# Designing a minibinder against ribosomal protein uS9

The target is small ribosomal subunit protein uS9 from Euryarchaeota, possibly one domain of it.

Target sequence: MKTVQTTGKRKTAVARATVKKGSGNIYINNRALDTFEPELARLKIKEPIRLAGDVTEEIDIEVNVSGGGYMGQADASRTAIAKGLIEWTEDEELYKKFKEYDESLTKSDMRRKESKKPGGRGARKKRQKSYR

Starting binder sequence: EDDEDEDEGEEEVELSPMDKNVAREWARRVAGRFRAGRISRRQLRQSIRELRRVYRGARLARELARRLRRLLQ

Folding the sequences together gives this model.
Amino acid sequence: MKTVQTTGKRKTAVARATVKKGSGNIYINNRALDTFEPELARLKIKEPIRLAGDVTEEIDIEVNVSGGGYMGQADASRTAIAKGLIEWTEDEELYKKFKEYDESLTKSDMRRKESKKPGGRGARKKRQKSYR
Amino acid sequence: EDDEDEDEGEEEVELSPMDKNVAREWARRVAGRFRAGRISRRQLRQSIRELRRVYRGARLARELARRLRRLLQ
Repeated sequence: MKTVQTTGKRKTAVARATVKKGSGNIYINNRALDTFEPELARLKIKEPIRLAGDVTEEIDIEVNVSGGGYMGQADASRTAIAKGLIEWTEDEELYKKFKEYDESLTKSDMRRKESKKPGGRGARKKRQKSYR
Repeated sequence: EDDEDEDEGEEEVELSPMDKNVAREWARRVAGRFRAGRISRRQLRQSIRELRRVYRGARLARELARRLRRLLQ
């Protein structure tokens, strides 16, 4: 049986998604996604599923996520699911769609790049450390 | 000073198209429930605060919050 496992991270939150053949059931920590609270977090997690469309009706997705708060867990779960869908479907159009809608779904280090660049990390005052 | 408030006055956060869609959909659901009498004025206000907190610094969040606040007037 085909099974895909992928990982998503957001700060201290780490999620692992398992995608397998099924009937469209999606679970976060053994609970149905539709019961995930708060609603805003639930909607964040549902976006890649919505964009993938009908293929999600033929798979089940199980996410195990820990660390961080609910919004961090939602972001980590969303990323893990998106990567799992890409790997399961092997659909280049879906990959391009995810990348276009949210590059972080395909780039695990997007957060680090941004925090490193603006005025140097921790050096936002003009003190800039040109000395090494 | 409070680091969790640093981004409120620093710069506009550009939400990804995906997060913009999430914010719009959620705001739409909140407005619909309020118009239907399914949530109170207090619950609507709480939802507006949550939207702004989650998407702190985003222009879209400010716009959506403004639209939702008009329902209270």

All structures here are computer models, and all effects on binding are predicted from their interfaces rather than measured.

## Helix 1 and its neighbours

Problem: Comment on whether the binder replacement p.Trp26Arg is predicted to favour or disfavour binding.

Solution: It strongly disfavours predicted binding. Trp26, in helix 1, lies against the target's Glu39, Leu40 and Leu43 and hydrogen-bonds to Glu39. The mutant cannot be placed reliably on the target. Arginine might pair with Glu39, but it is probably a poor substitute for a ring covering exposed leucines. The starting design remains the running best.

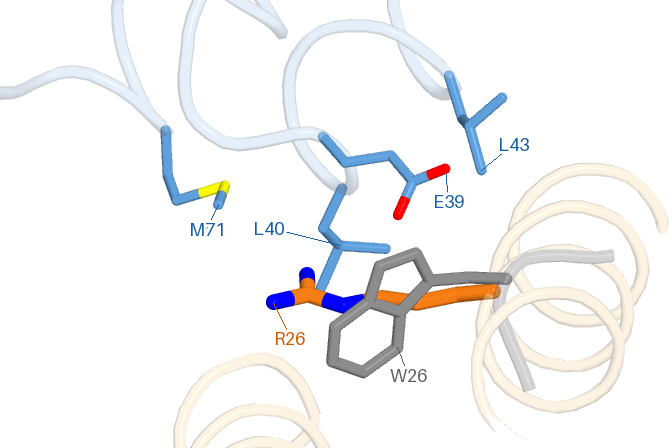
The p.Trp26Arg mutant laid onto the earlier pose near target Glu39, Leu40 and Leu43, with the old side chain gray, the new one orange and target residues blue. The close-ups each come from a single predicted structure, whose polar contacts are dashed; the text follows the consensus of the predictions, so the two can differ.

Problem: Before we order p.Pro17Leu + p.Glu50Met, should we expect it to hurt binding?

Solution: No, it is predicted to help. In helix 1, Leu17 keeps proline's contact with target Tyr101 and adds a backbone hydrogen bond to it. In helix 2, Glu50 only grazes the target's Pro38, Leu40 and Met71, whereas Met50 settles against Pro38, Leu40 and Tyr70, a plausible home for a nonpolar chain. Binder Asn21 loses its hydrogen bond to target Glu47 in this model. We cannot divide the credit between the replacements, and both enter the running best.

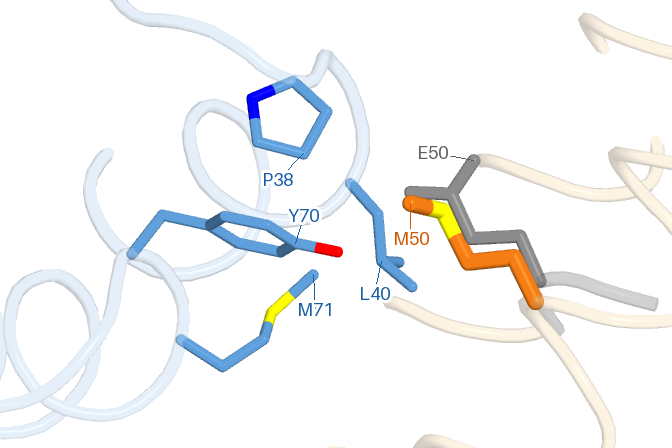
The p.Glu50Met replacement beside target Pro38, Leu40, Tyr70 and Met71.

Problem: Does p.Met18Lys + p.Tyr55Glu weaken or strengthen the binder's modelled grip?

Solution: It greatly weakens the modelled grip, leaving no trustworthy pose. Met18, in helix 1, nestles among the target's Glu47, Pro48, Arg78, Tyr101, Asp102 and Leu105. Tyr55, in the loop after helix 2, rests on target Leu40 and Lys44. Both replacements put charge where an uncharged side chain was packed, so either or both could be responsible. Neither is kept.

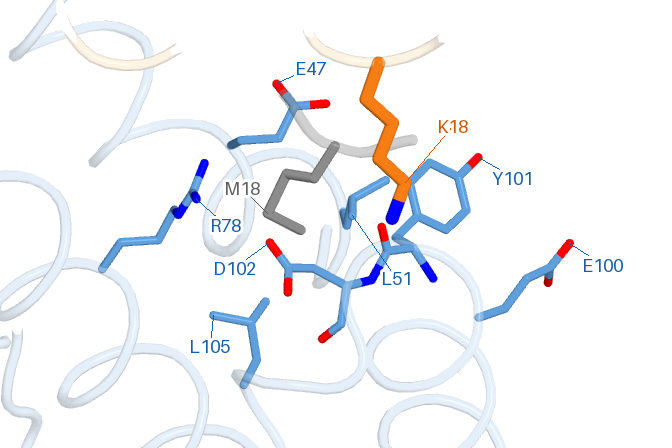
The p.Met18Lys replacement laid onto the earlier pose, near target Glu47, Arg78, Tyr101, Asp102 and Leu105.

Problem: Does p.Glu25Ile favour or disfavour binding in the model?

Solution: It does neither in the model. Glu25, in helix 1, brushes target Leu43. Isoleucine packs against that leucine more fully, but binder Arg29 loses its own contact there, so the gain and loss may cancel. The running best keeps Glu25.

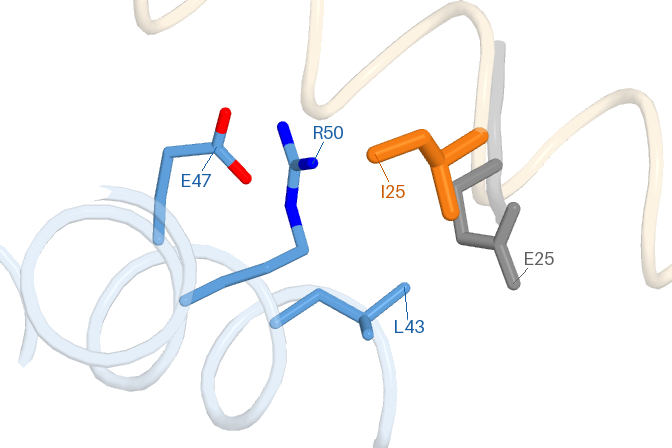
The p.Glu25Ile replacement near target Leu43, Glu47 and Arg50.

Problem: Suppose p.Trp26Tyr goes on the order sheet. Is binding expected to suffer?

Solution: No, predicted binding improves. Tyrosine covers the target's Glu39, Leu40 and Leu43 as tryptophan does, although the hydrogen bond to Glu39 disappears. That bond is evidently dispensable. The smaller ring may fit more comfortably, but the contacts alone do not explain the gain. Tyr26 joins Leu17 and Met50 in the running best.

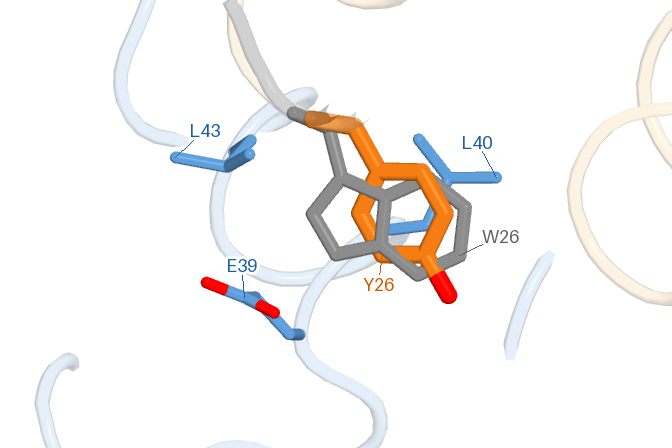
The p.Trp26Tyr replacement beside target Glu39, Leu40 and Leu43, with the old binder laid onto the new pose.

Problem: Would you expect p.Met18Leu to loosen or tighten the binder's hold?

Solution: Neither; the predicted hold is essentially unchanged. Leucine retains methionine's contacts with the target's Glu47, Arg78, Tyr101, Asp102 and Leu105, and the backbone hydrogen bond to Tyr101. The binder shifts, losing the contact with target Pro48 and the salt bridge from its Arg29 to target Glu39. The pocket seems to accept another hydrophobic chain of similar size. Met18 stays.

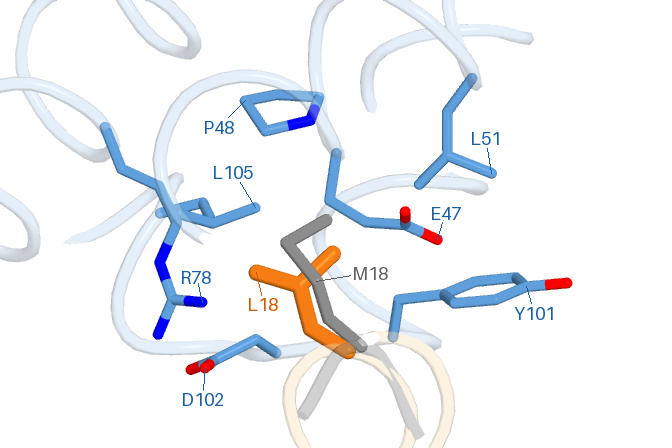
The p.Met18Leu replacement among target Glu47, Pro48, Arg78, Tyr101, Asp102 and Leu105.

## The N-terminal loop

Problem: Comment on how p.Glu10Met bears on predicted binding.

Solution: It makes no real difference to the prediction. Position 10 lies in the binder's acidic N-terminal loop, and neither side chain holds a steady contact with the target. The pose moves, but methionine finds no lasting partner. Glu10 stays.

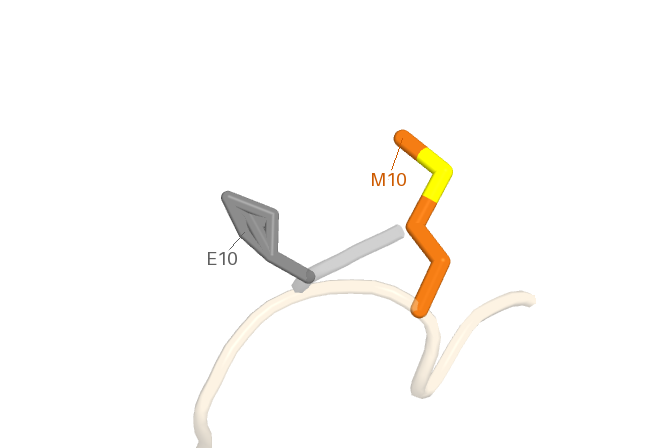
The p.Glu10Met replacement, with the old binder laid onto the new pose and no target residue close enough to draw.

Problem: Before we order p.Glu12Tyr, is it predicted to harm binding?

Solution: No, the predicted effect is neutral. The pose shifts, yet tyrosine, like glutamate at this loop position, makes no persistent target contact. An aromatic ring presumably needs a surface to lie on before it can contribute. The running best is unchanged.

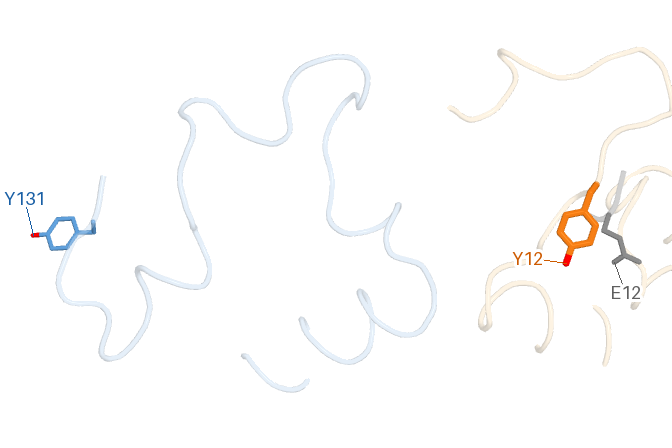
The p.Glu12Tyr replacement with target Tyr131.

## The aromatic site and helix 3

Problem: Does p.Tyr26Phe + p.Arg62Asn weaken or strengthen the computed grip?

Solution: The computed grip stays about the same. Despite a shift in pose, Phe26 lies on the target's Glu39, Leu40 and Leu43 just as Tyr26 does. Position 62, in helix 3, has no stable target contact before or after. This suggests that the ring matters more than tyrosine's hydroxyl, though the paired replacement leaves some doubt. Neither is carried forward.

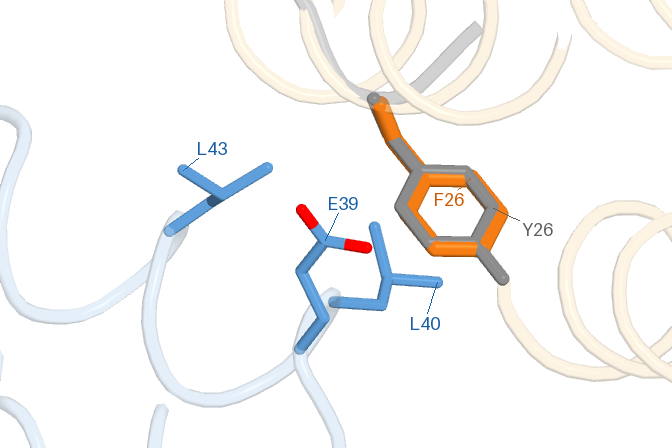
The p.Tyr26Phe replacement beside target Glu39, Leu40 and Leu43.

## The N-terminal loop and the middle of helix 1

Problem: Is p.Glu8His favourable or unfavourable for modelled binding?

Solution: It is neither, according to the model. The target is rich in basic residues, so a negative charge might seem useful. But neither Glu8 nor His8 engages it consistently from this loop, although the pose shifts. Glu8 remains.

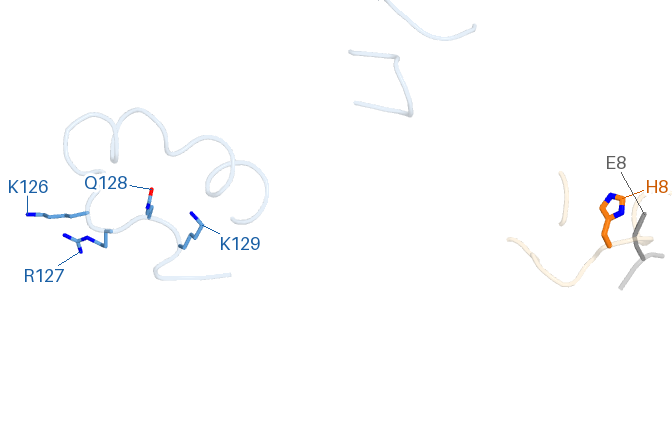
The p.Glu8His replacement with target Lys126, Arg127, Gln128 and Lys129.

Problem: If we order p.Val22Ala, should we expect binding to suffer?

Solution: Yes, predicted binding suffers. Val22, in helix 1, fits against the target's Leu43, Lys44 and Glu47. Alanine still touches Leu43 and Lys44 but no longer reaches Glu47. The binder moves, and its Tyr55 loses contact with target Lys44. Valine's branched side chain probably fills a space that helps seat the helix, and the running best retains it.

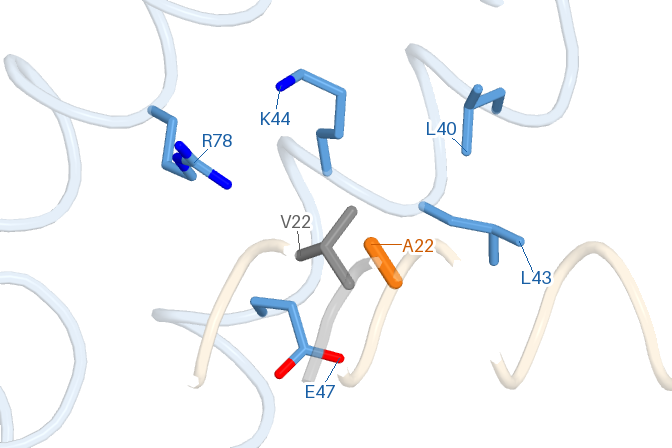
The p.Val22Ala replacement near target Leu40, Leu43, Lys44, Glu47 and Arg78.

Problem: What does p.Glu8Gln + p.Glu11Ile do to the predicted strength of the grip?

Solution: The predicted strength hardly changes. The pose shifts, but these loop positions lack steady target contacts in both designs. Removing their negative charges together therefore breaks no lasting salt bridge. Neither replacement is adopted.

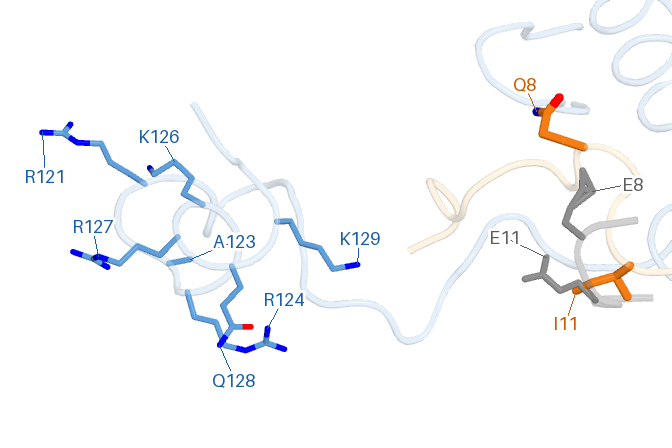
The p.Glu8Gln + p.Glu11Ile replacements with target Arg121, Arg124, Lys126, Arg127 and Lys129.

## Helix 2 and the approach to helix 1

Problem: Comment on whether the model favours or disfavours p.Arg52Met.

Solution: Modelled binding is much the same, with a shifted pose. Position 52 shares helix 2 with the interface residues Met50 and Val54, yet neither arginine nor methionine there holds on to the target. Belonging to a contacting helix does not put a side chain in the interface. Arg52 stays.

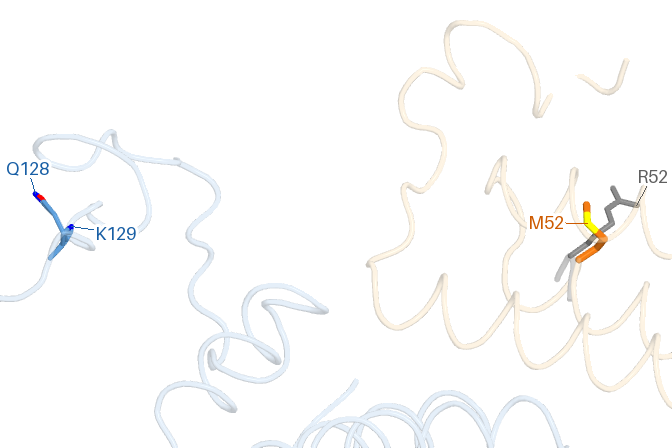
The p.Arg52Met replacement with target Gln128 and Lys129.

Problem: Before p.Ser16Pro goes on the order sheet, do we predict any harm to binding?

Solution: No, it is predicted to be essentially neutral. Ser16, just before helix 1, touches and hydrogen-bonds to target Asp102. Proline keeps the contact but has no hydroxyl to donate the bond. That bond apparently contributes little, or proline's rigidity makes up for it. The running best keeps serine.

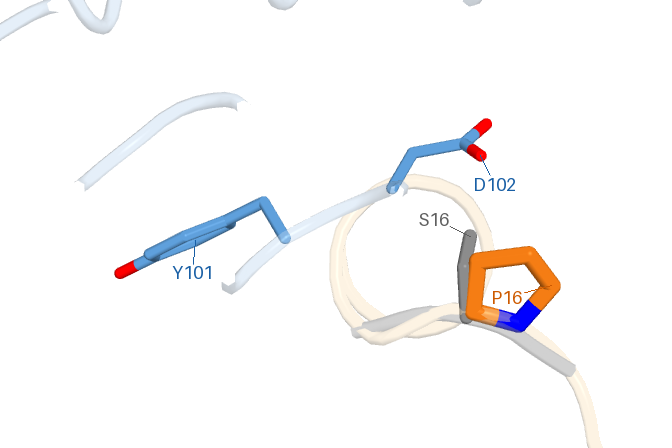
The p.Ser16Pro replacement beside target Tyr101 and Asp102.

Problem: Is p.Glu11Gln expected to weaken or strengthen the grip?

Solution: Neither; the expected grip is about the same. Glutamine removes the charge while preserving the size of this loop residue. The pose shifts, but neither side chain has a consistent target partner, as with isoleucine here. Glu11 remains.

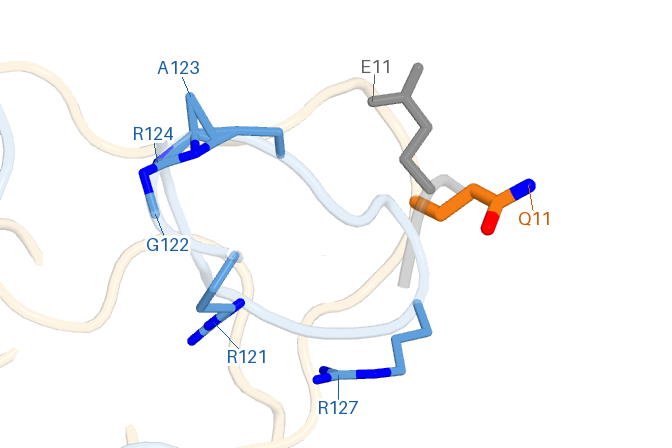
The p.Glu11Gln replacement with target Arg121, Gly122, Ala123, Arg124 and Arg127.

Problem: Does p.Asp7His + p.Val22Lys favour or disfavour predicted binding?

Solution: It heavily disfavours predicted binding, and no dependable pose emerges. Asp7, in the N-terminal loop, has no steady target contact to lose. Val22 is the likelier cause, since lysine would bring a long, charged chain into its place against target Leu43, Lys44 and Glu47. The mutant does not isolate that effect, however. Both replacements are dropped.

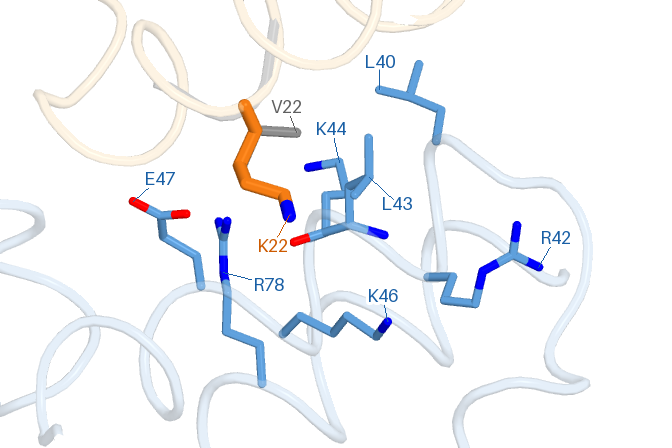
The p.Val22Lys replacement laid onto the earlier pose, near target Leu43, Lys44, Glu47 and Arg78.

## The whole interface

The best design overall carries p.Pro17Leu + p.Trp26Tyr + p.Glu50Met. It has a confidently modelled interface and is predicted to bind far better than the starting design.

Final binder sequence: EDDEDEDEGEEEVELSLMDKNVAREYARRVAGRFRAGRISRRQLRQSIRMLRRVYRGARLARELARRLRRLLQ

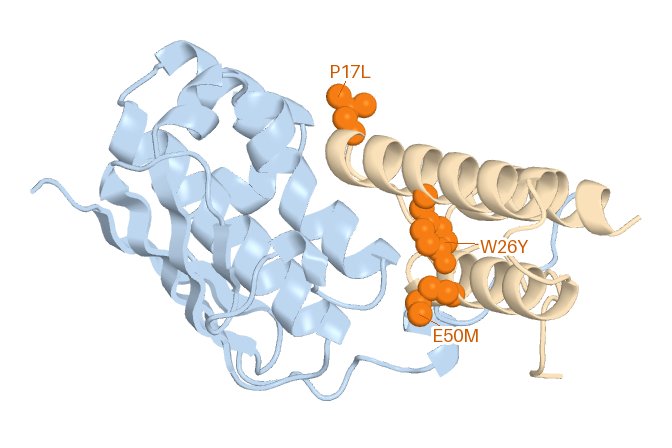
The final complex, with the target pale blue, the binder pale orange and side chains that differ from the start as orange spheres.

What does this target want? The predictions favour uncharged side chains packed along helix 1: methionine or leucine at binder position 18, in the pocket by target Tyr101 and Leu105; valine at 22, against target Leu43, Lys44 and Glu47; and an aromatic ring at 26, over target Leu40 and Leu43. There, tyrosine is preferred to tryptophan, and phenylalanine appears comparable to tyrosine.

Binder Leu17, beside target Glu100 and Tyr101, and Met50, on target Pro38 and Leu40, are favoured as a pair. Binder Val54 and Tyr55 further cover target Leu40. Around this packing, binder Asp19 forms salt bridges with target Lys44 and Arg78, and binder Arg29 and Arg33 with target Glu39. The final model also shows binder Asn21 hydrogen-bonded to target Glu47. These charged and polar residues are never replaced, so their individual worth is untested.

The predictions argue against shrinking Val22 or putting arginine at 26, and, less certainly, against charges at 18, 22 and 55, which are tried only in paired replacements. They offer little reward for changing positions 8 and 10 to 12, or other side chains with no steady hold on the target.